The target is a phospholipid/glycerol acyltransferase domain-containing protein from Bacteroidota.

Target sequence: MKGFCRFLLKLMGWTVVGEPAPVNKCIIIGVPHTSAWDFVISWLFYTSKGAVANILIKKEFFFWPIGYFIRKMGGLPIDRSKGANVIRQTIQLINKRERIHLALTPEGTRSLNKRWKAGFHIISKETGIPVYLGYFDWGRKEISVGEPFELSDNAQDDIKRMKDFYREKGIKGKFPELFTTDY

Starting minibinder sequence: SAALMLAIFALVILDQEADDDDDDDDSDDDDGEKVIIYPLEDEIEIIKFLLAILDLSGDDEYKDLKRYLRKRLPKVKRKLRRIKRRKRRRRQ

Co-folded model of the target and the binder:
Amino acid sequence: MKGFCRFLLKLMGWTVVGEPAPVNKCIIIGVPHTSAWDFVISWLFYTSKGAVANILIKKEFFFWPIGYFIRKMGGLPIDRSKGANVIRQTIQLINKRERIHLALTPEGTRSLNKRWKAGFHIISKETGIPVYLGYFDWGRKEISVGEPFELSDNAQDDIKRMKDFYREKGIKGKFPELFTTDY
Amino acid sequence: SAALMLAIFALVILDQEADDDDDDDDSDDDDGEKVIIYPLEDEIEIIKFLLAILDLSGDDEYKDLKRYLRKRLPKVKRKLRRIKRRKRRRRQ
Repeated sequence: MKGFCRFLLKLMGWTVVGEPAPVNKCIIIGVPHTSAWDFVISWLFYTSKGAVANILIKKEFFFWPIGYFIRKMGGLPIDRSKGANVIRQTIQLINKRERIHLALTPEGTRSLNKRWKAGFHIISKETGIPVYLGYFDWGRKEISVGEPFELSDNAQDDIKRMKDFYREKGIKGKFPELFTTDY
Repeated sequence: SAALMLAIFALVILDQEADDDDDDDDSDDDDGEKVIIYPLEDEIEIIKFLLAILDLSGDDEYKDLKRYLRKRLPKVKRKLRRIKRRKRRRRQ
């Protein structure tokens, strides 16, 4: 499995920068998110290192036989219906597990979106787990967990700092016109 | 094994994020049409990639997944054609 994923990444031209996060629990920010291939490359990265990254998947997708395989790949069910509290469910998932590397896309959509979601900030503050500024750069074909990011008490200031980091890094999505670091 | 996991992962993510242009989003903005077209093109690419890998493996344990993908692919292609036809009519 590890060798196959490493081979596929190489065949697709992707370079892995660094290692999986060296902690039991963390949030990994995934930016820029403009294509479903972003998750394919991310999964290949973690699996190539013998690690499992987790993502939140609508509970409606957990039907036989697909639900079994989604769980094996690190997918975790979440209720996104009207009135459901996704952040609280996520905190509960984190607290129940000894190990979780939760990938989140603050953009929330593969479309152009200036309003990044602050859920990662609330979750990290409530659970005490670190946040990593991960990236998948289609321009350079590089993927990384990045470095730990120190949160302040102000989520919007932190989001501005994150946007500055990604803008200065010059990363590009598969569809560059669908990614913005504008405030 | 690895190919299967990739298949399911990508399909679930594509379905999760591509749900429901049932909502009558009728934006005529060209940027809006790229937002709709690109996910469908990605899904087509991923389905073709997975079917190629699963067909090469020949494993019977992925039979249900292959059948799902073969049913899904023409649905996505039809949806993409409908969107492209609407766009062409508006530009004439």

All structures and effects on binding described here are computed predictions, not measurements.

## Trial 1: Position 49

Phe49→His changes a residue in the binder's second helix that rests against target Trp37. Predicted binding is much weaker, and the variant cannot be placed reliably. Histidine is smaller and more polar than phenylalanine, and probably covers the tryptophan's broad ring less well.

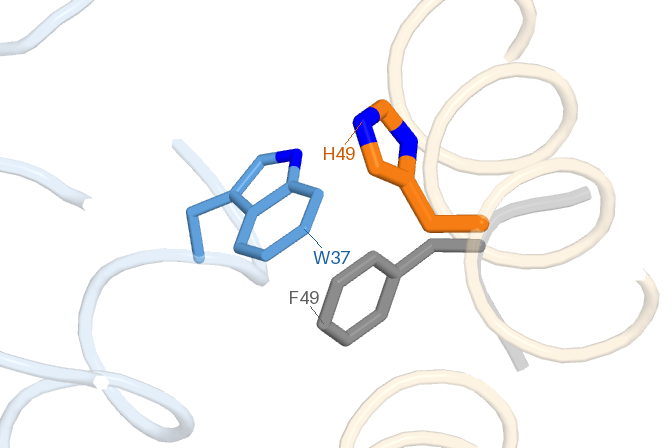
Phe49→His beside target Trp37, with the old side chain gray, the new one orange and target residues blue. Throughout, dashed lines are the polar contacts of just the one model drawn; only those that persist from model to model count as bonds in the text.

## Trial 2: Positions 16, 17 and 46

Gln16→Met + Glu17→Gln + Ile46→Tyr alters both interface helices. Gln16 hydrogen-bonds to the target backbone at Leu56 and Lys58, Glu17 pairs with target His33 and Arg110, and Ile46 contacts target Ala36 and Trp37.

The variant underperforms badly in silico, with no dependable pose. Methionine cannot reproduce the amide's hydrogen bonds, glutamine cannot form a salt bridge, and tyrosine adds bulk. Any of these could be responsible.

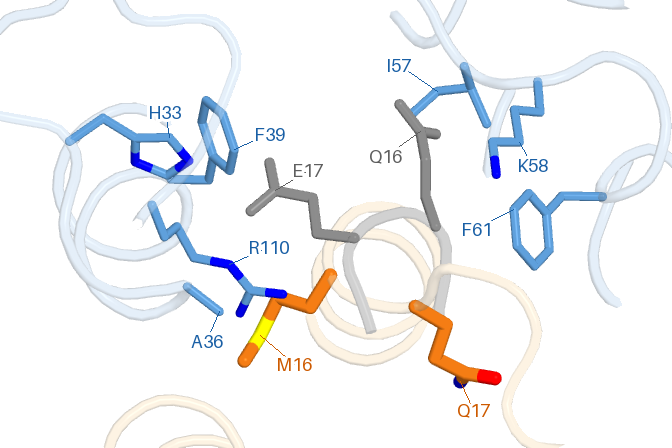
Gln16→Met and Glu17→Gln, laid onto the earlier pose, near target His33, Ile57, Lys58 and Arg110.

## Trial 3: Position 38

Tyr38→Trp changes a second-helix ring that lies against target Phe175, Glu177 and Leu178 and hydrogen-bonds to Glu177. The result is a poorer predicted binder whose placement is uncertain. Tryptophan is larger and lacks the hydroxyl, so it may suit this target loop less well.

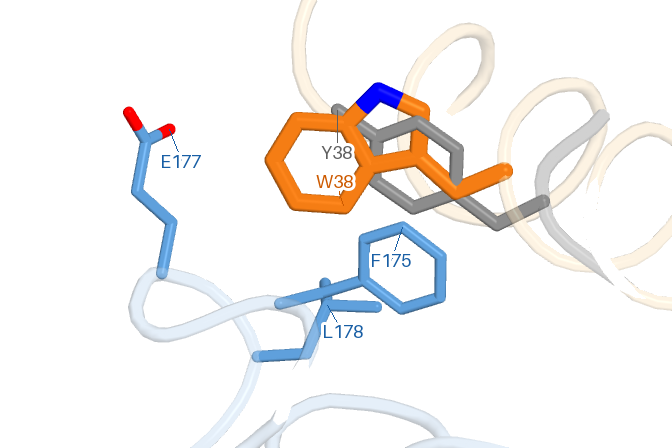
Tyr38→Trp with target Phe175, Glu177 and Leu178.

## Trial 4: Positions 4, 8 and 42

In Leu4→Ile + Ile8→Leu + Asp42→Ala, the first two residues sit by target Phe69, Leu4 only marginally. Asp42, in the second helix, hydrogen-bonds to target Ser35 and forms a salt bridge with target Lys174.

Predicted binding weakens. Leu8 still contacts the target, but Ala42 only grazes target Trp37, and binder Tyr38 and Glu45 lose their polar links. Disruption of this network is a likely cause, though no replacement is isolated.

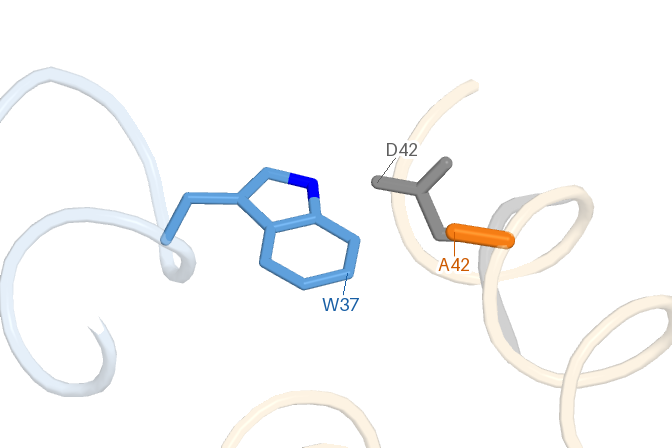
Asp42→Ala near target Trp37, with the old binder laid onto the new pose.

## Trial 5: Positions 3, 16 and 42

Ala3→Pro + Gln16→Glu + Asp42→Arg changes a residue that brushes target Phe4, the amide that binds the target strand, and the partner of target Lys174. This is a far poorer predicted binder, lacking a credible pose. Arginine would face a like charge, and glutamate cannot donate hydrogen bonds to backbone carbonyls; either could contribute.

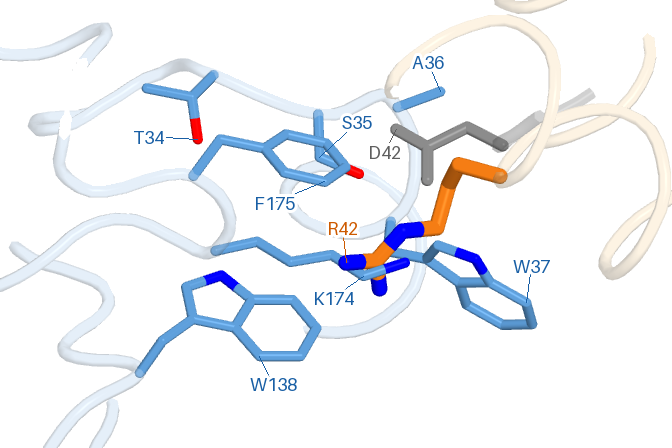
Asp42→Arg, laid onto the earlier pose, near target Ser35, Trp37, Lys174 and Phe175.

## Trial 6: Position 2

Ala2→Pro sits at the start of the binder's first helix, against target Met1 and Phe4. It outperforms the starting sequence in silico and becomes the working design. Proline touches the same residues, so the contacts do not explain the gain. Its rigid ring may steady the beginning of the helix.

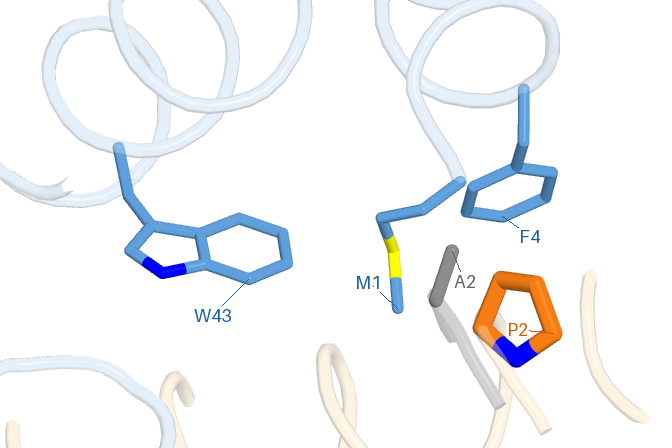
Ala2→Pro with target Met1, Phe4 and Trp43.

## Trial 7: Positions 19, 34 and 49

The replacements are Asp19→Ala + Lys34→Arg + Phe49→His. In the working design, Asp19 and Lys34 form salt bridges with target Lys58 and Glu177, respectively, while Phe49 contacts target Leu8, Met12 and Trp37.

Predicted binding falls sharply, and no reliable pose emerges. His49 had a similar effect alone and may suffice to explain this.

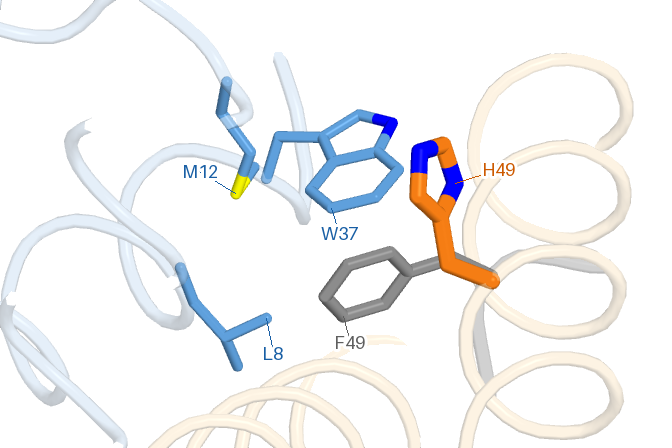
Phe49→His, laid onto the earlier pose, with target Leu8, Met12 and Trp37.

## Trial 8: Positions 9, 21, 35 and 49

This trial combines Phe9→Leu + Asp21→Asn + Val35→Ala + Phe49→Ser. Phe9, in the first helix, sits among target Phe39, Trp43, Ile55 and Met73, and Phe49 covers target Trp37. In the binder's loop, Asp21 has no stable partner and Val35 touches target Ser111.

The variant underperforms in silico. The binder shifts, Leu9 reaches only target Val40, and Ser49 scarcely meets Trp37. Losing both aromatic rings plausibly loosens the hydrophobic fit.

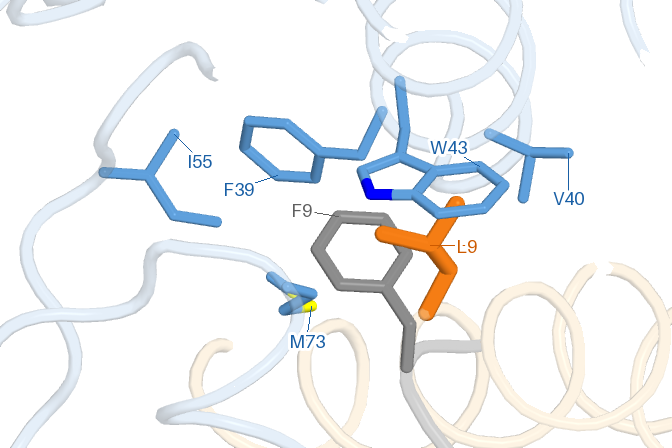
Phe9→Leu among target Phe39, Val40, Trp43, Ile55 and Met73.

## Trial 9: Position 9

Phe9→Ile changes only the ring in that hydrophobic pocket. Predicted binding is weaker. Ile9 makes no lasting target contact, the pose moves, and binder Glu17 loses its hydrogen bond to target His33. Hydrophobicity alone seems insufficient: the pocket appears to need an aromatic ring's reach.

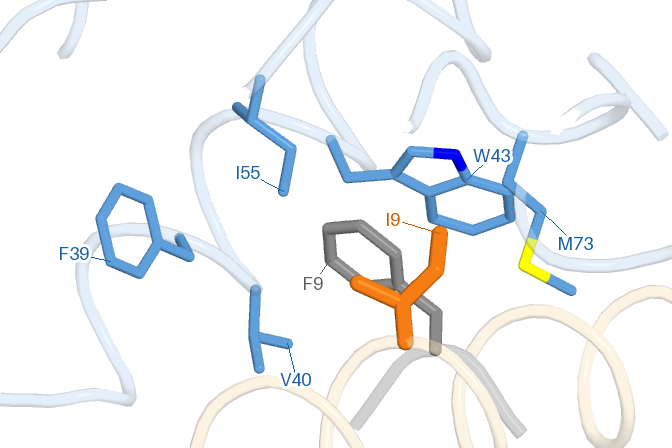
Phe9→Ile among target Phe39, Val40, Trp43, Ile55 and Met73.

## Trial 10: Positions 9, 16 and 20

Phe9→Tyr + Gln16→Asn + Asp20→Met changes the pocket ring, the strand-binding amide and a first-helix residue at the fringe of target Lys58. The combination is a better predicted binder and becomes the working design.

Tyr9 contacts target Trp43, Ile55, Ile70 and Met73 and adds a hydrogen bond to the backbone of target Gly75. Asn16 preserves the bonds to the strand, Met20 lightly touches target Arg80, and binder Asp21 gains hydrogen bonds to target Thr109 and Arg110. A ring that fills the pocket and finds a polar partner is an attractive explanation, but the credit cannot be separated.

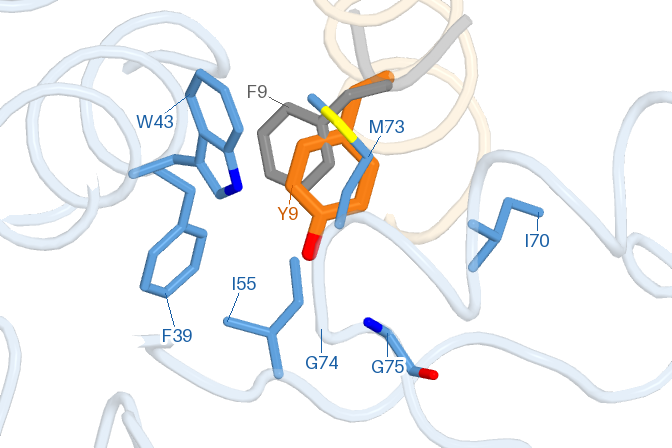
Phe9→Tyr with target Trp43, Ile55, Ile70, Met73 and Gly75.

## Trial 11: Position 3

Ala3→Pro, now alone, changes the residue that skims target Phe4. Predicted binding is essentially unchanged, and Ala3 stays. Pro3 sits more fully against Phe4, while binder Asp21 loses its bond to target Thr109. This tolerance suggests that proline was not the main problem in trial 5.

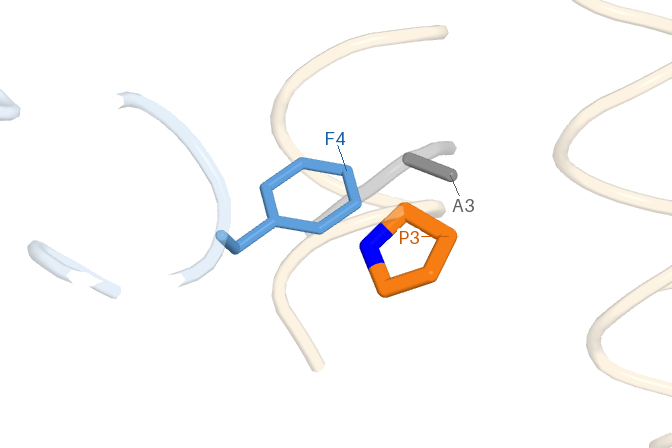
Ala3→Pro beside target Phe4.

## Trial 12: Positions 14, 17 and 21

Leu14→Tyr + Glu17→Ser + Asp21→Ser centres on target Arg110, which forms salt bridges with both acids. Glu17 also binds target His33, and Leu14 touches target Ala36.

The variant is a much poorer predicted binder. Tyr14 keeps the Ala36 contact, but Ser17 merely rests against Arg110 and Ser21 disengages. Leaving the arginine without either acidic partner is a likely cost, although tyrosine's bulk may also matter.

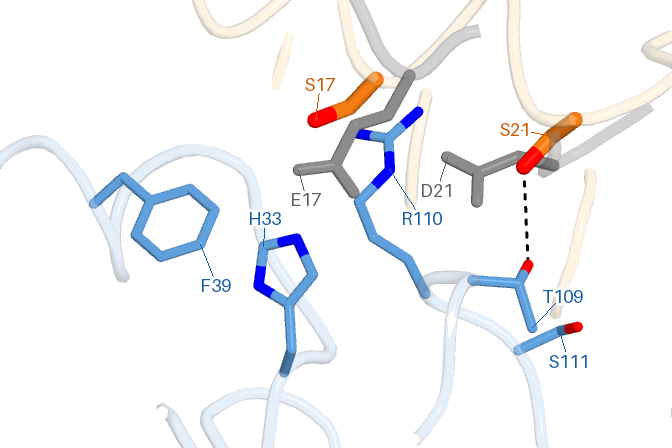
Glu17→Ser and Asp21→Ser near target His33, Thr109 and Arg110.

## Trial 13: Position 21

Asp21→Ile removes just the loop acid, which bonds to target Thr109 and Arg110. It performs about equally in silico and is not adopted. Ile21 hardly reaches Arg110, so the aspartate's bonds appear dispensable. This points to position 17 or 14 in the previous trial.

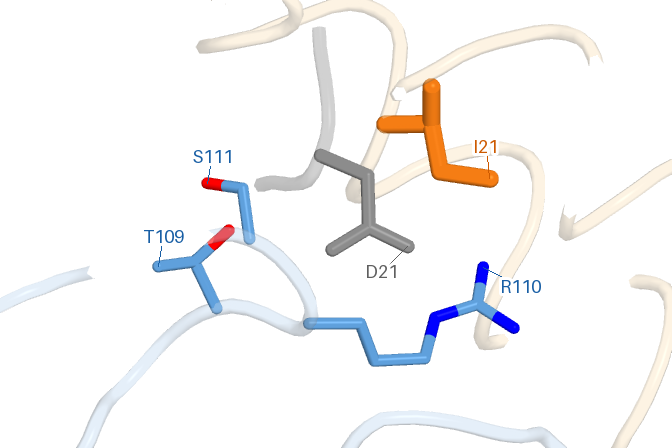
Asp21→Ile near target Thr109, Arg110 and Ser111.

## Trial 14: Position 38

Tyr38→Asp replaces the ring lying on target Phe175, Glu177 and Leu178. Predicted binding is far weaker, with no trustworthy pose. Aspartate offers little packing surface and would bring a negative charge near Glu177. Together with the tryptophan result, this suggests a need for tyrosine's particular shape and hydroxyl.

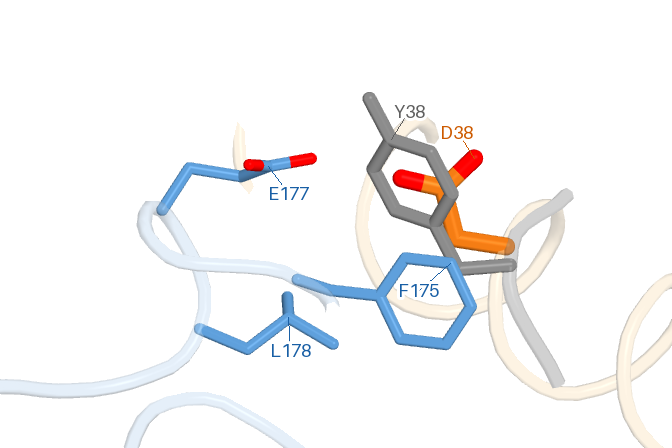
Tyr38→Asp with target Phe175, Glu177 and Leu178.

## Trial 15: Position 21

Asp21→Gly deletes the side chain that engages target Thr109 and Arg110. Predicted binding stays about level, and the working design keeps Asp21. Glycine makes no persistent contact, again suggesting that this loop position contributes little.

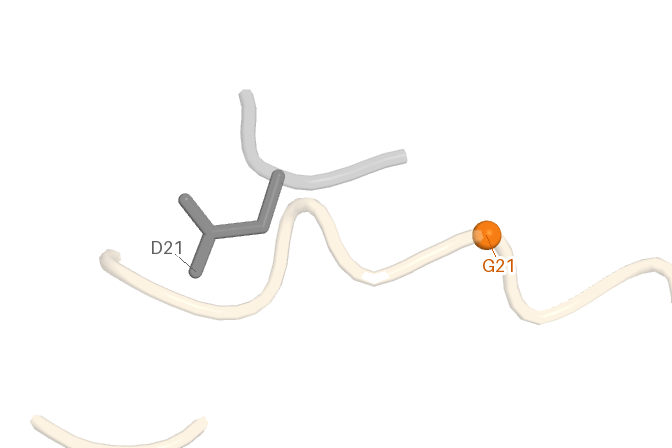
Asp21→Gly, with the old binder laid onto the new pose and no target residue close enough to draw.

## Trial 16: Position 14

Leu14→Glu changes a first-helix residue that touches target Ala36 and hydrogen-bonds through its backbone to target Arg110. The variant underperforms by a wide margin in silico.

The binder repositions, bringing Glu14 against target Ile57 and Phe61. Binder Tyr9 loses part of its pocket packing, and Asn16 loses its bond to target Lys58. A charge is probably poorly accommodated where leucine made a nonpolar contact.

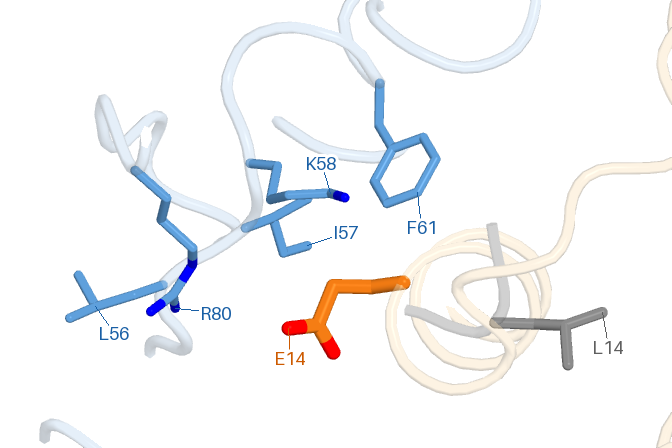
Leu14→Glu near target Ile57, Lys58 and Phe61, with the old binder laid onto the new pose.

## Trial 17: Positions 6, 25, 34 and 48

In Leu6→Phe + Asp25→His + Lys34→Arg + Lys48→Gln, only Leu6 has steady target contacts, with Val40, Trp43 and Leu44. Predicted binding is stronger, and the variant becomes the working design.

Phe6 keeps those partners and extends to target Phe4 and Leu8, while the other new residues remain unengaged. Fuller coverage of this hydrophobic patch is the likeliest reason, though Phe6 is not tested alone.

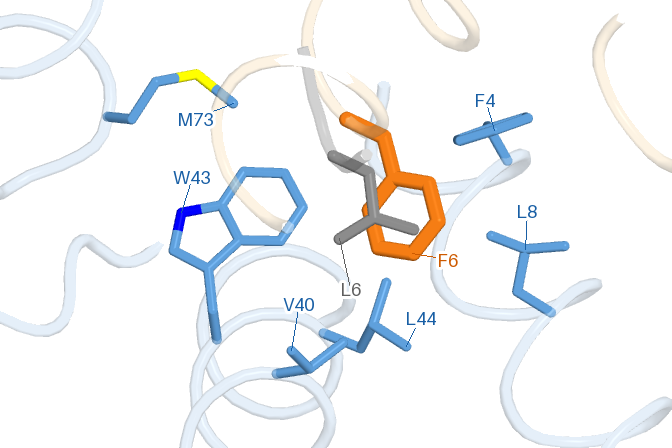
Leu6→Phe among target Phe4, Leu8, Val40, Trp43 and Leu44.

## What the target favors

The best design overall carries the replacements from trials 6, 10 and 17. It is a far better predicted binder than the start, with a confidently modelled interface.

Final sequence: SPALMFAIYALVILDNEADMDDDDHDSDDDDGERVIIYPLEDEIEIIQFLLAILDLSGDDEYKDLKRYLRKRLPKVKRKLRRIKRRKRRRRQ

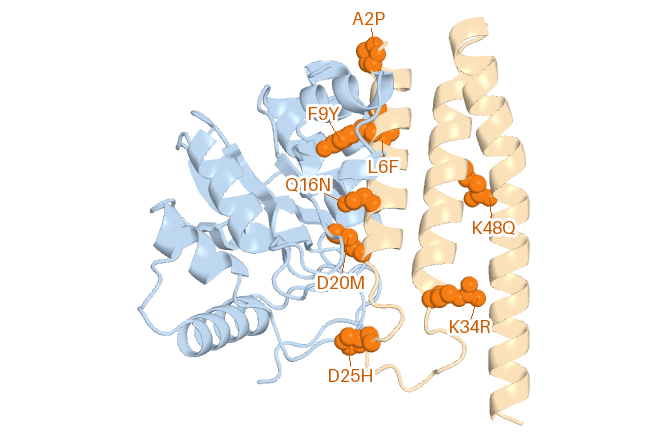
The final complex, with the target pale blue, the binder pale orange and side chains that differ from the start as orange spheres.

Along the binder's first helix, the predictions favor proline at 2 and aromatic rings at 6 and 9, facing the hydrophobic surface around target Trp43. Phe6 and Tyr9 each come from a combined change. Further along, they favor leucine at 14, an amide at 16 for the target backbone at Leu56 and Lys58, and glutamate at 17 for target His33 and Arg110.

On the second helix, they favor Tyr38 against target residues 175 to 178, Asp42 beside target Ser35 and Lys174, and Phe49 over target Trp37. The evidence for positions 16, 17 and 42 also comes only from combinations. Positions 3 and 21 tolerate the single replacements tried.

The predictions argue against aliphatic residues at 9, an acid at 14, tryptophan or aspartate at 38, polar residues at 49, and removing the acids at 17 and 42.